Biochemist: The target is a UPF0175 family protein from Cyanophyceae: MQITIDVPDNVAQRLSAEWGDVSHRLLEILVAEAYRSGIITAPEVCQILQLPSRLETHTFLKRMKVYLNHEGSEQLVNDIQTLLQELKTH

The starting antibody Fv, numbered sequentially along each chain, is: VH: QVQLQQPGAELVKPGTSMKLSCKASGYTFTDYFMHWVKQRPGQGLEWIGMINPEIGNAKYNENFKSKATLTVDKSSSTAYMQFSSLTSEDSAVYYCVREDYEDGDVDGYFLYWGQGTTLTVSS VL: DIVLTQSPASLAVSLGQRATISCRASESLYFDGVLLLHWYQQKPGQPPKLLIFRASTLQSGIPVRFSGSGSRTDFTLTINPVEADDVATYYCHQYFKNPATFGSGTKLEIK

Structure prediction before any mutation:
Amino acid sequence: MQITIDVPDNVAQRLSAEWGDVSHRLLEILVAEAYRSGIITAPEVCQILQLPSRLETHTFLKRMKVYLNHEGSEQLVNDIQTLLQELKTH
Amino acid sequence: QVQLQQPGAELVKPGTSMKLSCKASGYTFTDYFMHWVKQRPGQGLEWIGMINPEIGNAKYNENFKSKATLTVDKSSSTAYMQFSSLTSEDSAVYYCVREDYEDGDVDGYFLYWGQGTTLTVSS
Amino acid sequence: DIVLTQSPASLAVSLGQRATISCRASESLYFDGVLLLHWYQQKPGQPPKLLIFRASTLQSGIPVRFSGSGSRTDFTLTINPVEADDVATYYCHQYFKNPATFGSGTKLEIK
């Protein structure tokens, strides 16, 4: 199934500049949040993202736990901007 | 040492609501998913659902979506299951169980169980 | 939903003999080199106790007379030799997909 969403043009342009492959990054965020909410399991994360191993799946979920941590909205915004800045340097 | 403390027994009347508790100790409460399992007298095990204590999101077995609500209190390291409108079909033992896994893995199994709360719904 | 079918529902075995309990999954439980099927023992009035995880890995503190094996959908718990302490009900369990599911249980008795 394909999912289509409308994103304001200025936001879409900023996301493209920061992430490159916006579709893949959105899928990663969606899948990580689905796992954290119990909607899918870790084996399903691995299958959906086509990760090469359980170790890579563990690493992905651990990284995304830090990224998606919702302690304090201000801290989350700062963490997102830091990650976006690091992605620019690649 | 990991412990999950549950009240041993609760006796309630039909049509009431009830909140069962599961107090966790010996580990970082928000690091592990908490699951709930039902067992009717002389029957097998039935998964009710799970909750992520870090974010408060829960996933339910479809059979329990209208019956149970899972919540947590991070400050007391306690998980709760609240029933809507109890019937005699809800008489059972209810277990909380922590999802556990080996280092470097995410595929979980149920190692640490509470002792269970025997809920009796009787007129 | 992944259905786990256990057999037999009850089993009577003489002390010192072998007990064999089967669990069949409606879908493959294979994930990246491991089999995501777990075994629990439950005695009356107690919560389930983990015996074996990932089909064949013995949990710490469980006697070596318990063993597990399996392939993608067919799994076996073996108790050899059976001792009096093994009188219990045994359940298989998966959490490869939501909802988590259990087998219906196998009650082991001493003949």
């Amino acid at each position: 199934m394909q999912i289509t969403i409308d994103v304001p043009d200025n936001v879409a342009q900023r996301l493209s500049a920061e992430w490159g492959d916006v579709s893949h990054r959105l899928l990663e965020i969606l899948v990580a949040e689905a796992y954290r909410s119990g909607i899918i399991t870790a084996p399903e994360v691995c299958q959906i993202l086509q990760l090469p191993s359980r170790l890579e799946t563990h690493t992905f979920l651990k990284r995304m736990k830090v990224y998606l941590n919702h302690e304090g909205s201000e801290q989350l915004v700062n963490d997102i901007q830091t990650l976006l800045q690091e992605l620019k340097t690649h | 040492q990991v412990q999950l403390q549950q009240p041993g027994a609760e006796l309630v009347k039909p049509g009431t609501s009830m909140k069962l508790s599961c107090k966790a100790s010996g580990y970082t409460f928000t690091d592990y998913f908490m699951h709930w399992v039902k067992q009717r007298p002389g029957q097998g095990l039935e998964w009710i659902g799970m909750i992520n204590p870090e974010i408060g999101n829960a996933k339910y077995n479809e059979n329990f979506k209208s019956k149970a609500t899972l919540t947590v209190d991070k400050s007391s390291s306690t998980a709760y299951m609240q029933f809507s409108s109890l019937t005699s079909e809800d008489s059972a033992v209810y277990y909380c169980v922590r999802e556990d896994y080996e280092d470097g893995d995410v595929d979980g199994y149920f190692l640490y169980w509470g002792q269970g709360t025997t809920l009796t719904v009787s007129s | 939903d992944i259905v786990l079918t256990q057999s037999p529902a009850s089993l009577a075995v003489s002390l010192g003999q072998r007990a064999t309990i089967s669990c069949r999954a409606s879908e493959s439980l294979y994930f990246d080199g491991v089999l995501l099927l777990h075994w629990y023992q439950q005695k009356p009035g107690q919560p389930p106790k983990l015996l074996i995880f990932r089909a064949s890995t013995l949990q710490s503190g469980i006697p070596v007379r318990f063993s597990g094996s399996g392939s993608r959908t067919d799994f076996t718990l073996t108790i050899n030799p059976v001792e009096a302490d093994d009188v219990a009900t045994y359940y298989c369990h998966q959490y490869f997909k939501n909802p988590a599911t259990f087998g219906s249980g196998t009650k082991l008795e001493i003949k």

Structural biologist: Every structure and binding outcome here is predicted from models, not measured.

Biochemist: What does VL Phe96Met do in CDR-L3?

Structural biologist: Predicted affinity is essentially unchanged, so the parent sequence stays. Like phenylalanine, methionine rests against target Pro43 and hydrogen-bonds to Thr41 through its backbone. An aromatic ring seems optional here.

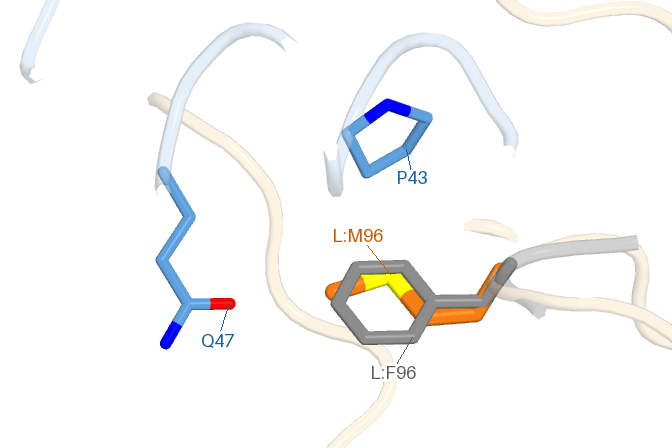
VL Phe96Met near target Pro43 and Gln47, with the old side chain gray, the new one orange and target residues blue. Dashes in these pictures mark polar contacts in a single prediction; some don't hold up in repeat predictions, and the text doesn't count them.

Biochemist: And VL Phe96Asn?

Structural biologist: That ranks worse. Its placement is too uncertain to read contacts from, but a short polar amide probably covers target Pro43 less well than phenylalanine or methionine.

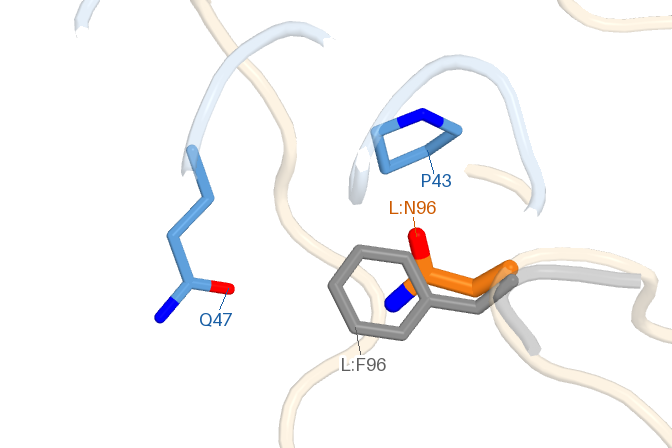
VL Phe96Asn beside target Pro43 and Gln47.

Biochemist: How about VH Phe33Ile, in CDR-H1?

Structural biologist: Predicted affinity is lower. Phenylalanine lies against target Tyr35, while the variant has no reliable modelled arrangement. Isoleucine is also hydrophobic, so the ring's shape or reach may matter.

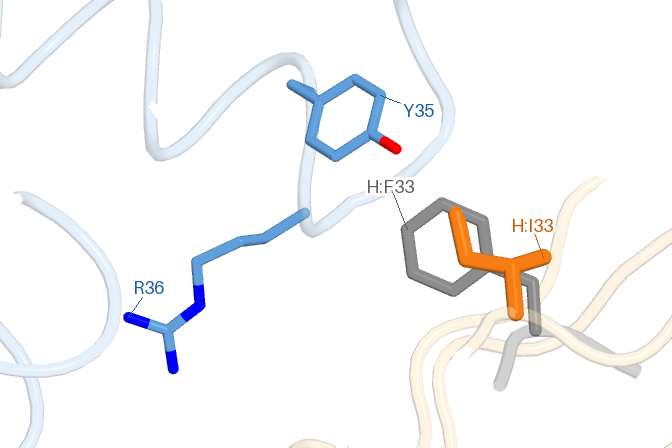
VH Phe33Ile with target Tyr35 and Arg36.

Biochemist: What comes of VH Ile55Asp, in CDR-H2?

Structural biologist: It is expected to be a weaker binder. Isoleucine leans on target Arg36. Aspartate could in principle pair with that charge, but no dependable structure emerges. I suspect nonpolar contact with the arginine is more useful.

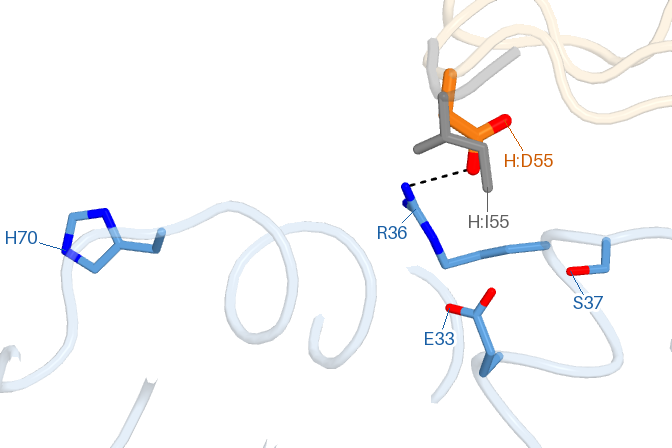
VH Ile55Asp with target Glu33, Arg36, Ser37 and His70.

Biochemist: And VH Phe33Gln?

Structural biologist: It ranks worse, with its position on the target unresolved. Neither a branched hydrocarbon nor a polar amide replaces phenylalanine, which suggests target Tyr35 prefers an aromatic partner.

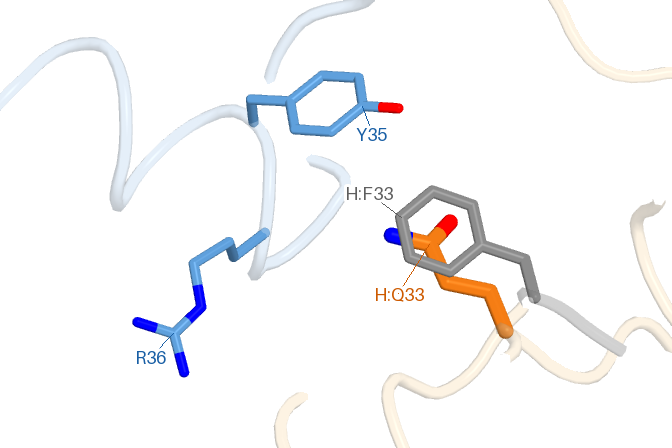
VH Phe33Gln near target Tyr35 and Arg36.

Biochemist: What about VL Asp32Gly, in CDR-L1?

Structural biologist: Predicted affinity drops. Aspartate fits against target Ser53 and Arg54 and hydrogen-bonds to the arginine's backbone. The variant's contacts are uncertain, but glycine has no side chain to offer and may loosen the loop.

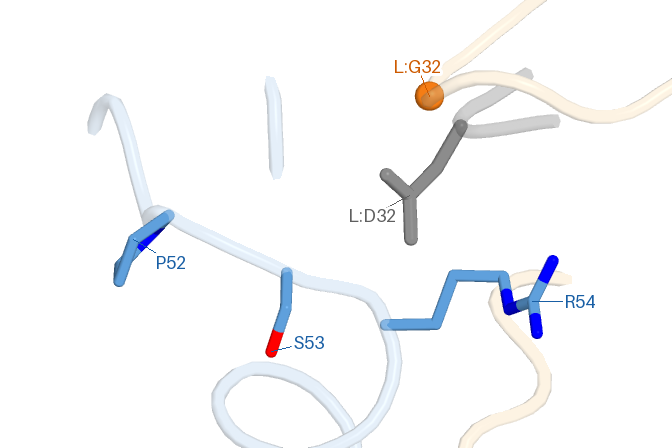
VL Asp32Gly with target Pro52, Ser53 and Arg54.

Biochemist: How does VL Asn98Ser fare in CDR-L3?

Structural biologist: It ranks far better and becomes the parent sequence. Asparagine hydrogen-bonds to the backbone of target Gly38, whereas serine only grazes Gly38, Ile39, Thr41 and Glu44. Those contacts don't explain the gain, though a smaller residue might let the surrounding loop settle more comfortably.

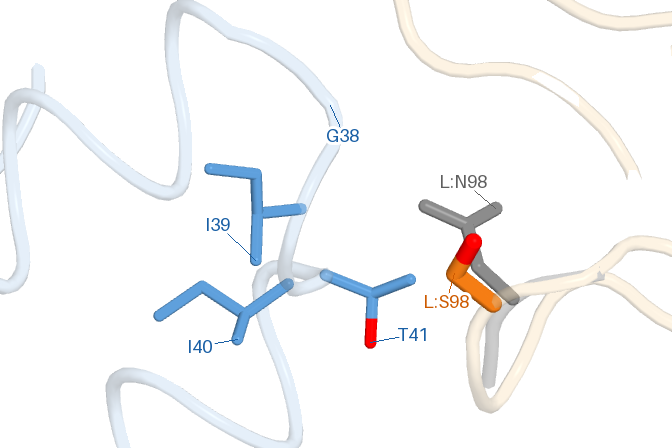
VL Asn98Ser beside target Gly38, Ile39, Ile40 and Thr41.

Biochemist: What does VL Asp32Trp do on that background?

Structural biologist: Predicted affinity is much lower, and the modelled complex is unreliable. The bulky indole probably cannot reproduce aspartate's close fit to target Ser53 and Arg54, or its hydrogen bond to the Arg54 backbone.

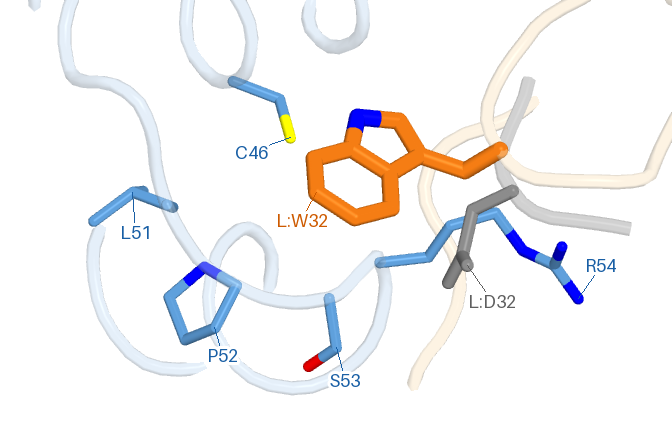
VL Asp32Trp with target Cys46, Leu51, Pro52, Ser53 and Arg54.

Biochemist: And VL Tyr95Ile, in CDR-L3?

Structural biologist: That ranks below the parent sequence. Tyrosine sits against target Thr41, which isoleucine hardly reaches, so the shorter side chain likely leaves that surface poorly covered.

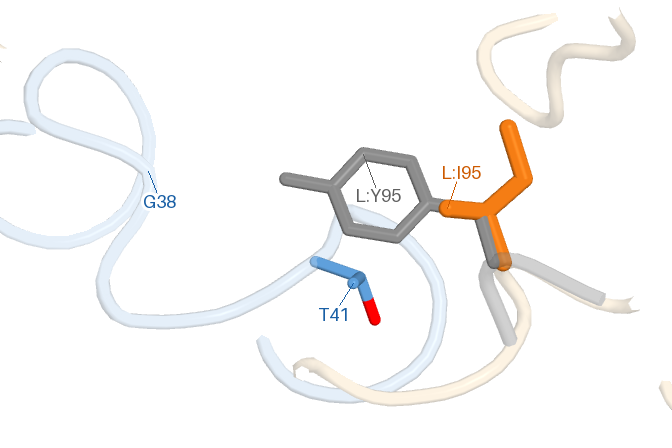
VL Tyr95Ile near target Gly38 and Thr41.

Biochemist: What happens with VH Asn52Gln, in CDR-H2?

Structural biologist: We expect a much weaker binder. Asparagine hydrogen-bonds to the backbone of target Arg36. Glutamine's placement is uncertain, but its extra methylene could push the same amide out of register.

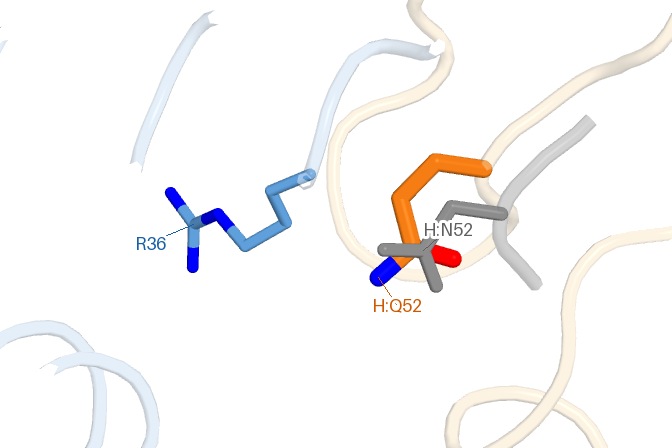
VH Asn52Gln beside target Arg36.

Biochemist: How about VL Asp32Tyr?

Structural biologist: It ranks far worse. Tyrosine still touches target Ser53 and Arg54, adds Cys46 and Pro52, and hydrogen-bonds to the Leu51 backbone. However, its own backbone now bonds to Arg54, in place of aspartate's bond to that residue's backbone, and VH Glu54 loses its salt bridge with target Arg36. Given the glycine and tryptophan results, this site seems to suit a short acidic side chain more than a broader footprint.

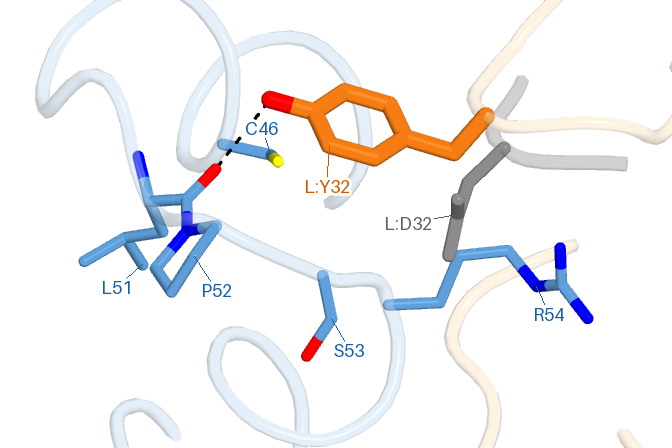
VL Asp32Tyr with target Cys46, Leu51, Pro52, Ser53 and Arg54.

Biochemist: And VL Tyr30Asp, in the same loop?

Structural biologist: Predicted affinity is higher, and the swap is carried forward. Neither residue touches the target consistently, so the effect looks indirect. In CDR-H3, VH Gly104 gains a backbone hydrogen bond to target Lys62, and VH Asp105 now rests against and hydrogen-bonds to target His58, while VH Val106 loses contact with target Ala42. How the swap produces that shift is unclear.

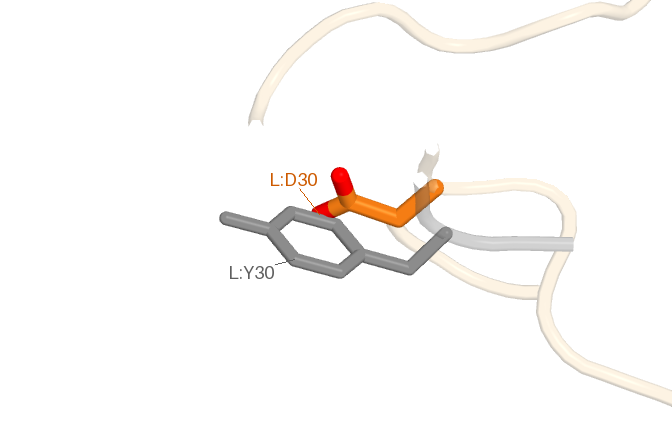
VL Tyr30Asp, with no target residue close enough to draw.

Biochemist: What does the reversal, VL Ser98Asn, do now?

Structural biologist: It ranks worse, so serine stays. Serine's glancing contacts give way to the original hydrogen bond with the backbone of target Gly38. The preference thus holds in both backgrounds, a reminder that an added hydrogen bond need not repay the cost of accommodating it.

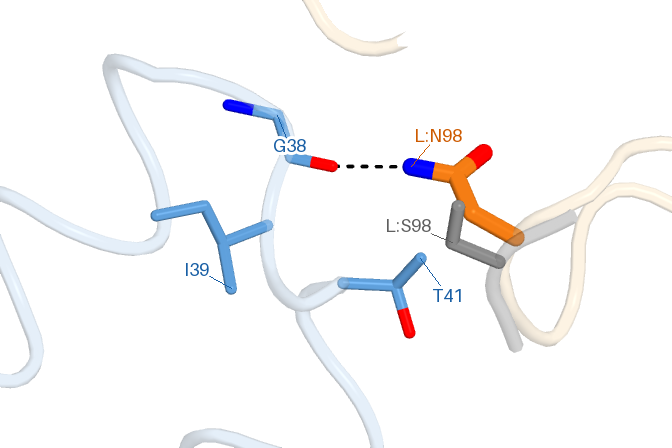
VL Ser98Asn near target Gly38, Ile39 and Thr41.

Biochemist: And VH Asn52Leu?

Structural biologist: Predicted affinity falls sharply, with no trustworthy arrangement for the complex. Leucine is near asparagine's size, but its side chain cannot hydrogen-bond to the backbone of target Arg36. Taken with glutamine, this suggests both length and polarity matter.

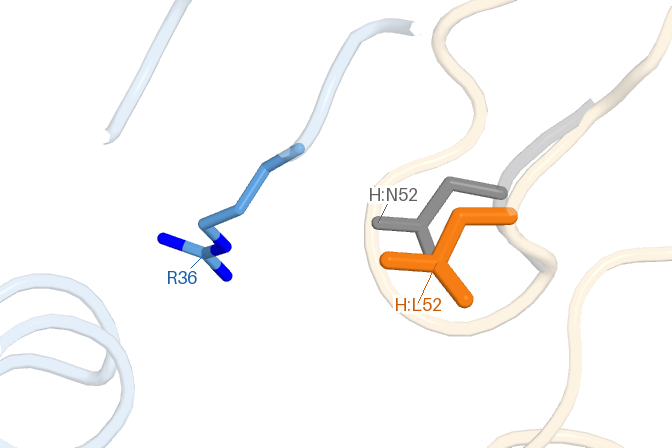
VH Asn52Leu, overlaid on the parent sequence's pose, beside target Arg36.

Biochemist: What about VH Val106Ser, in CDR-H3?

Structural biologist: It is expected to be a stronger binder and becomes the parent sequence. Valine touches target His58 and Leu61 and hydrogen-bonds to Tyr35 through its backbone. Serine keeps that bond, adds a backbone bond to His58, and nestles against Tyr35 and His58, giving up Leu61. VH Phe33 also gains contact with target Arg36, although VH Gly104 loses its hydrogen bond to target Lys62, and VH Asp105 and Asp107 lose theirs to target His58. The smaller side chain may let the loop sit closer.

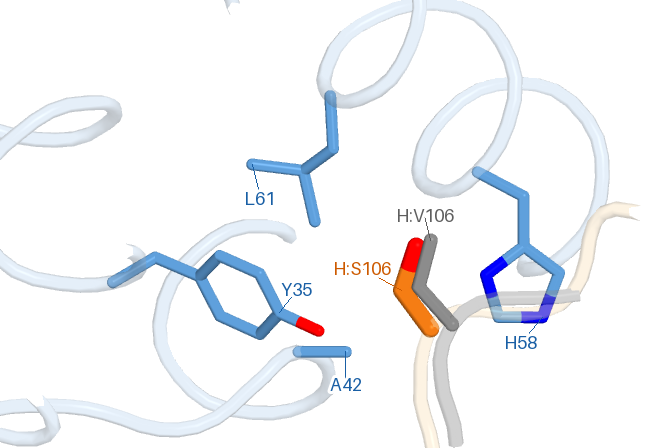
VH Val106Ser with target Tyr35, Ala42, His58 and Leu61.

Biochemist: How does VL Phe31Ile fare in CDR-L1?

Structural biologist: It ranks far worse. Phenylalanine spans target Ala42, Pro43, Cys46, Arg54 and Thr57, and isoleucine misses Ala42 and Thr57. VL Phe96 picks up target Gln47, but VH Ser106 loses its hold on target Tyr35, and VH Asp105 leaves target His58. The ring appears to fill this patch and help seat both chains.

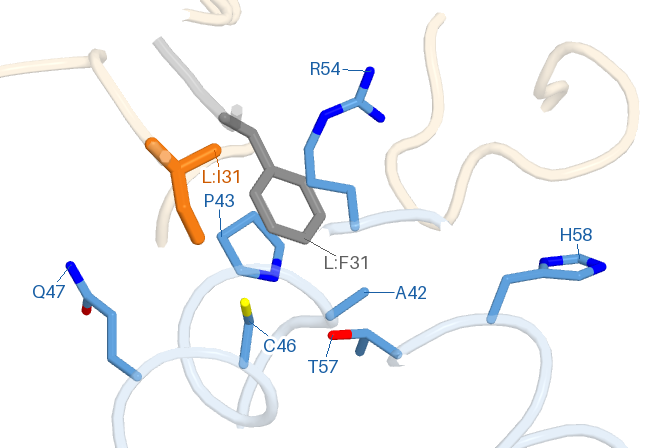
VL Phe31Ile with target Ala42, Pro43, Cys46, Gln47, Arg54, Thr57 and His58.

Biochemist: Which design is best overall?

Structural biologist: The one combining VL Tyr30Asp/Asn98Ser with VH Val106Ser. It ranks far better than the start, and its predicted interface is moderately confident. Its sequence is: VH: QVQLQQPGAELVKPGTSMKLSCKASGYTFTDYFMHWVKQRPGQGLEWIGMINPEIGNAKYNENFKSKATLTVDKSSSTAYMQFSSLTSEDSAVYYCVREDYEDGDSDGYFLYWGQGTTLTVSS VL: DIVLTQSPASLAVSLGQRATISCRASESLDFDGVLLLHWYQQKPGQPPKLLIFRASTLQSGIPVRFSGSGSRTDFTLTINPVEADDVATYYCHQYFKSPATFGSGTKLEIK

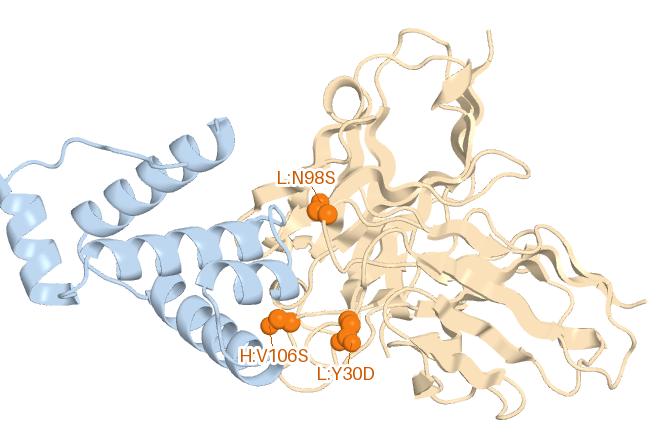
The final complex, with the target pale blue, the binder pale orange and the changed side chains as orange spheres.

Biochemist: So what does this target want from a binder?

Structural biologist: The predictions favor aromatic rings at VL 31 over the target's Ala42, Pro43 and Cys46 patch, at VH 33 against target Tyr35, and at VL 95 against target Thr41. Target Pro43 also suits a sizeable nonpolar residue at VL 96, either phenylalanine or methionine.

Around target Arg36, they favor asparagine at VH 52 for the backbone and isoleucine at VH 55 for nonpolar contact. Target Arg54 draws acidic partners: VL Asp32 bonds to its backbone, and VH Asp105 and Asp107 form salt bridges, though those two positions are untested. Small serines are preferred at VL 98 and VH 106, and aspartate at VL 30 seems to help indirectly.

The models argue against trading those key rings for isoleucine, putting polar side chains at VH 33, VH 55 or VL 96, lengthening VH Asn52 or making it nonpolar, and placing glycine or a bulky ring at VL 32.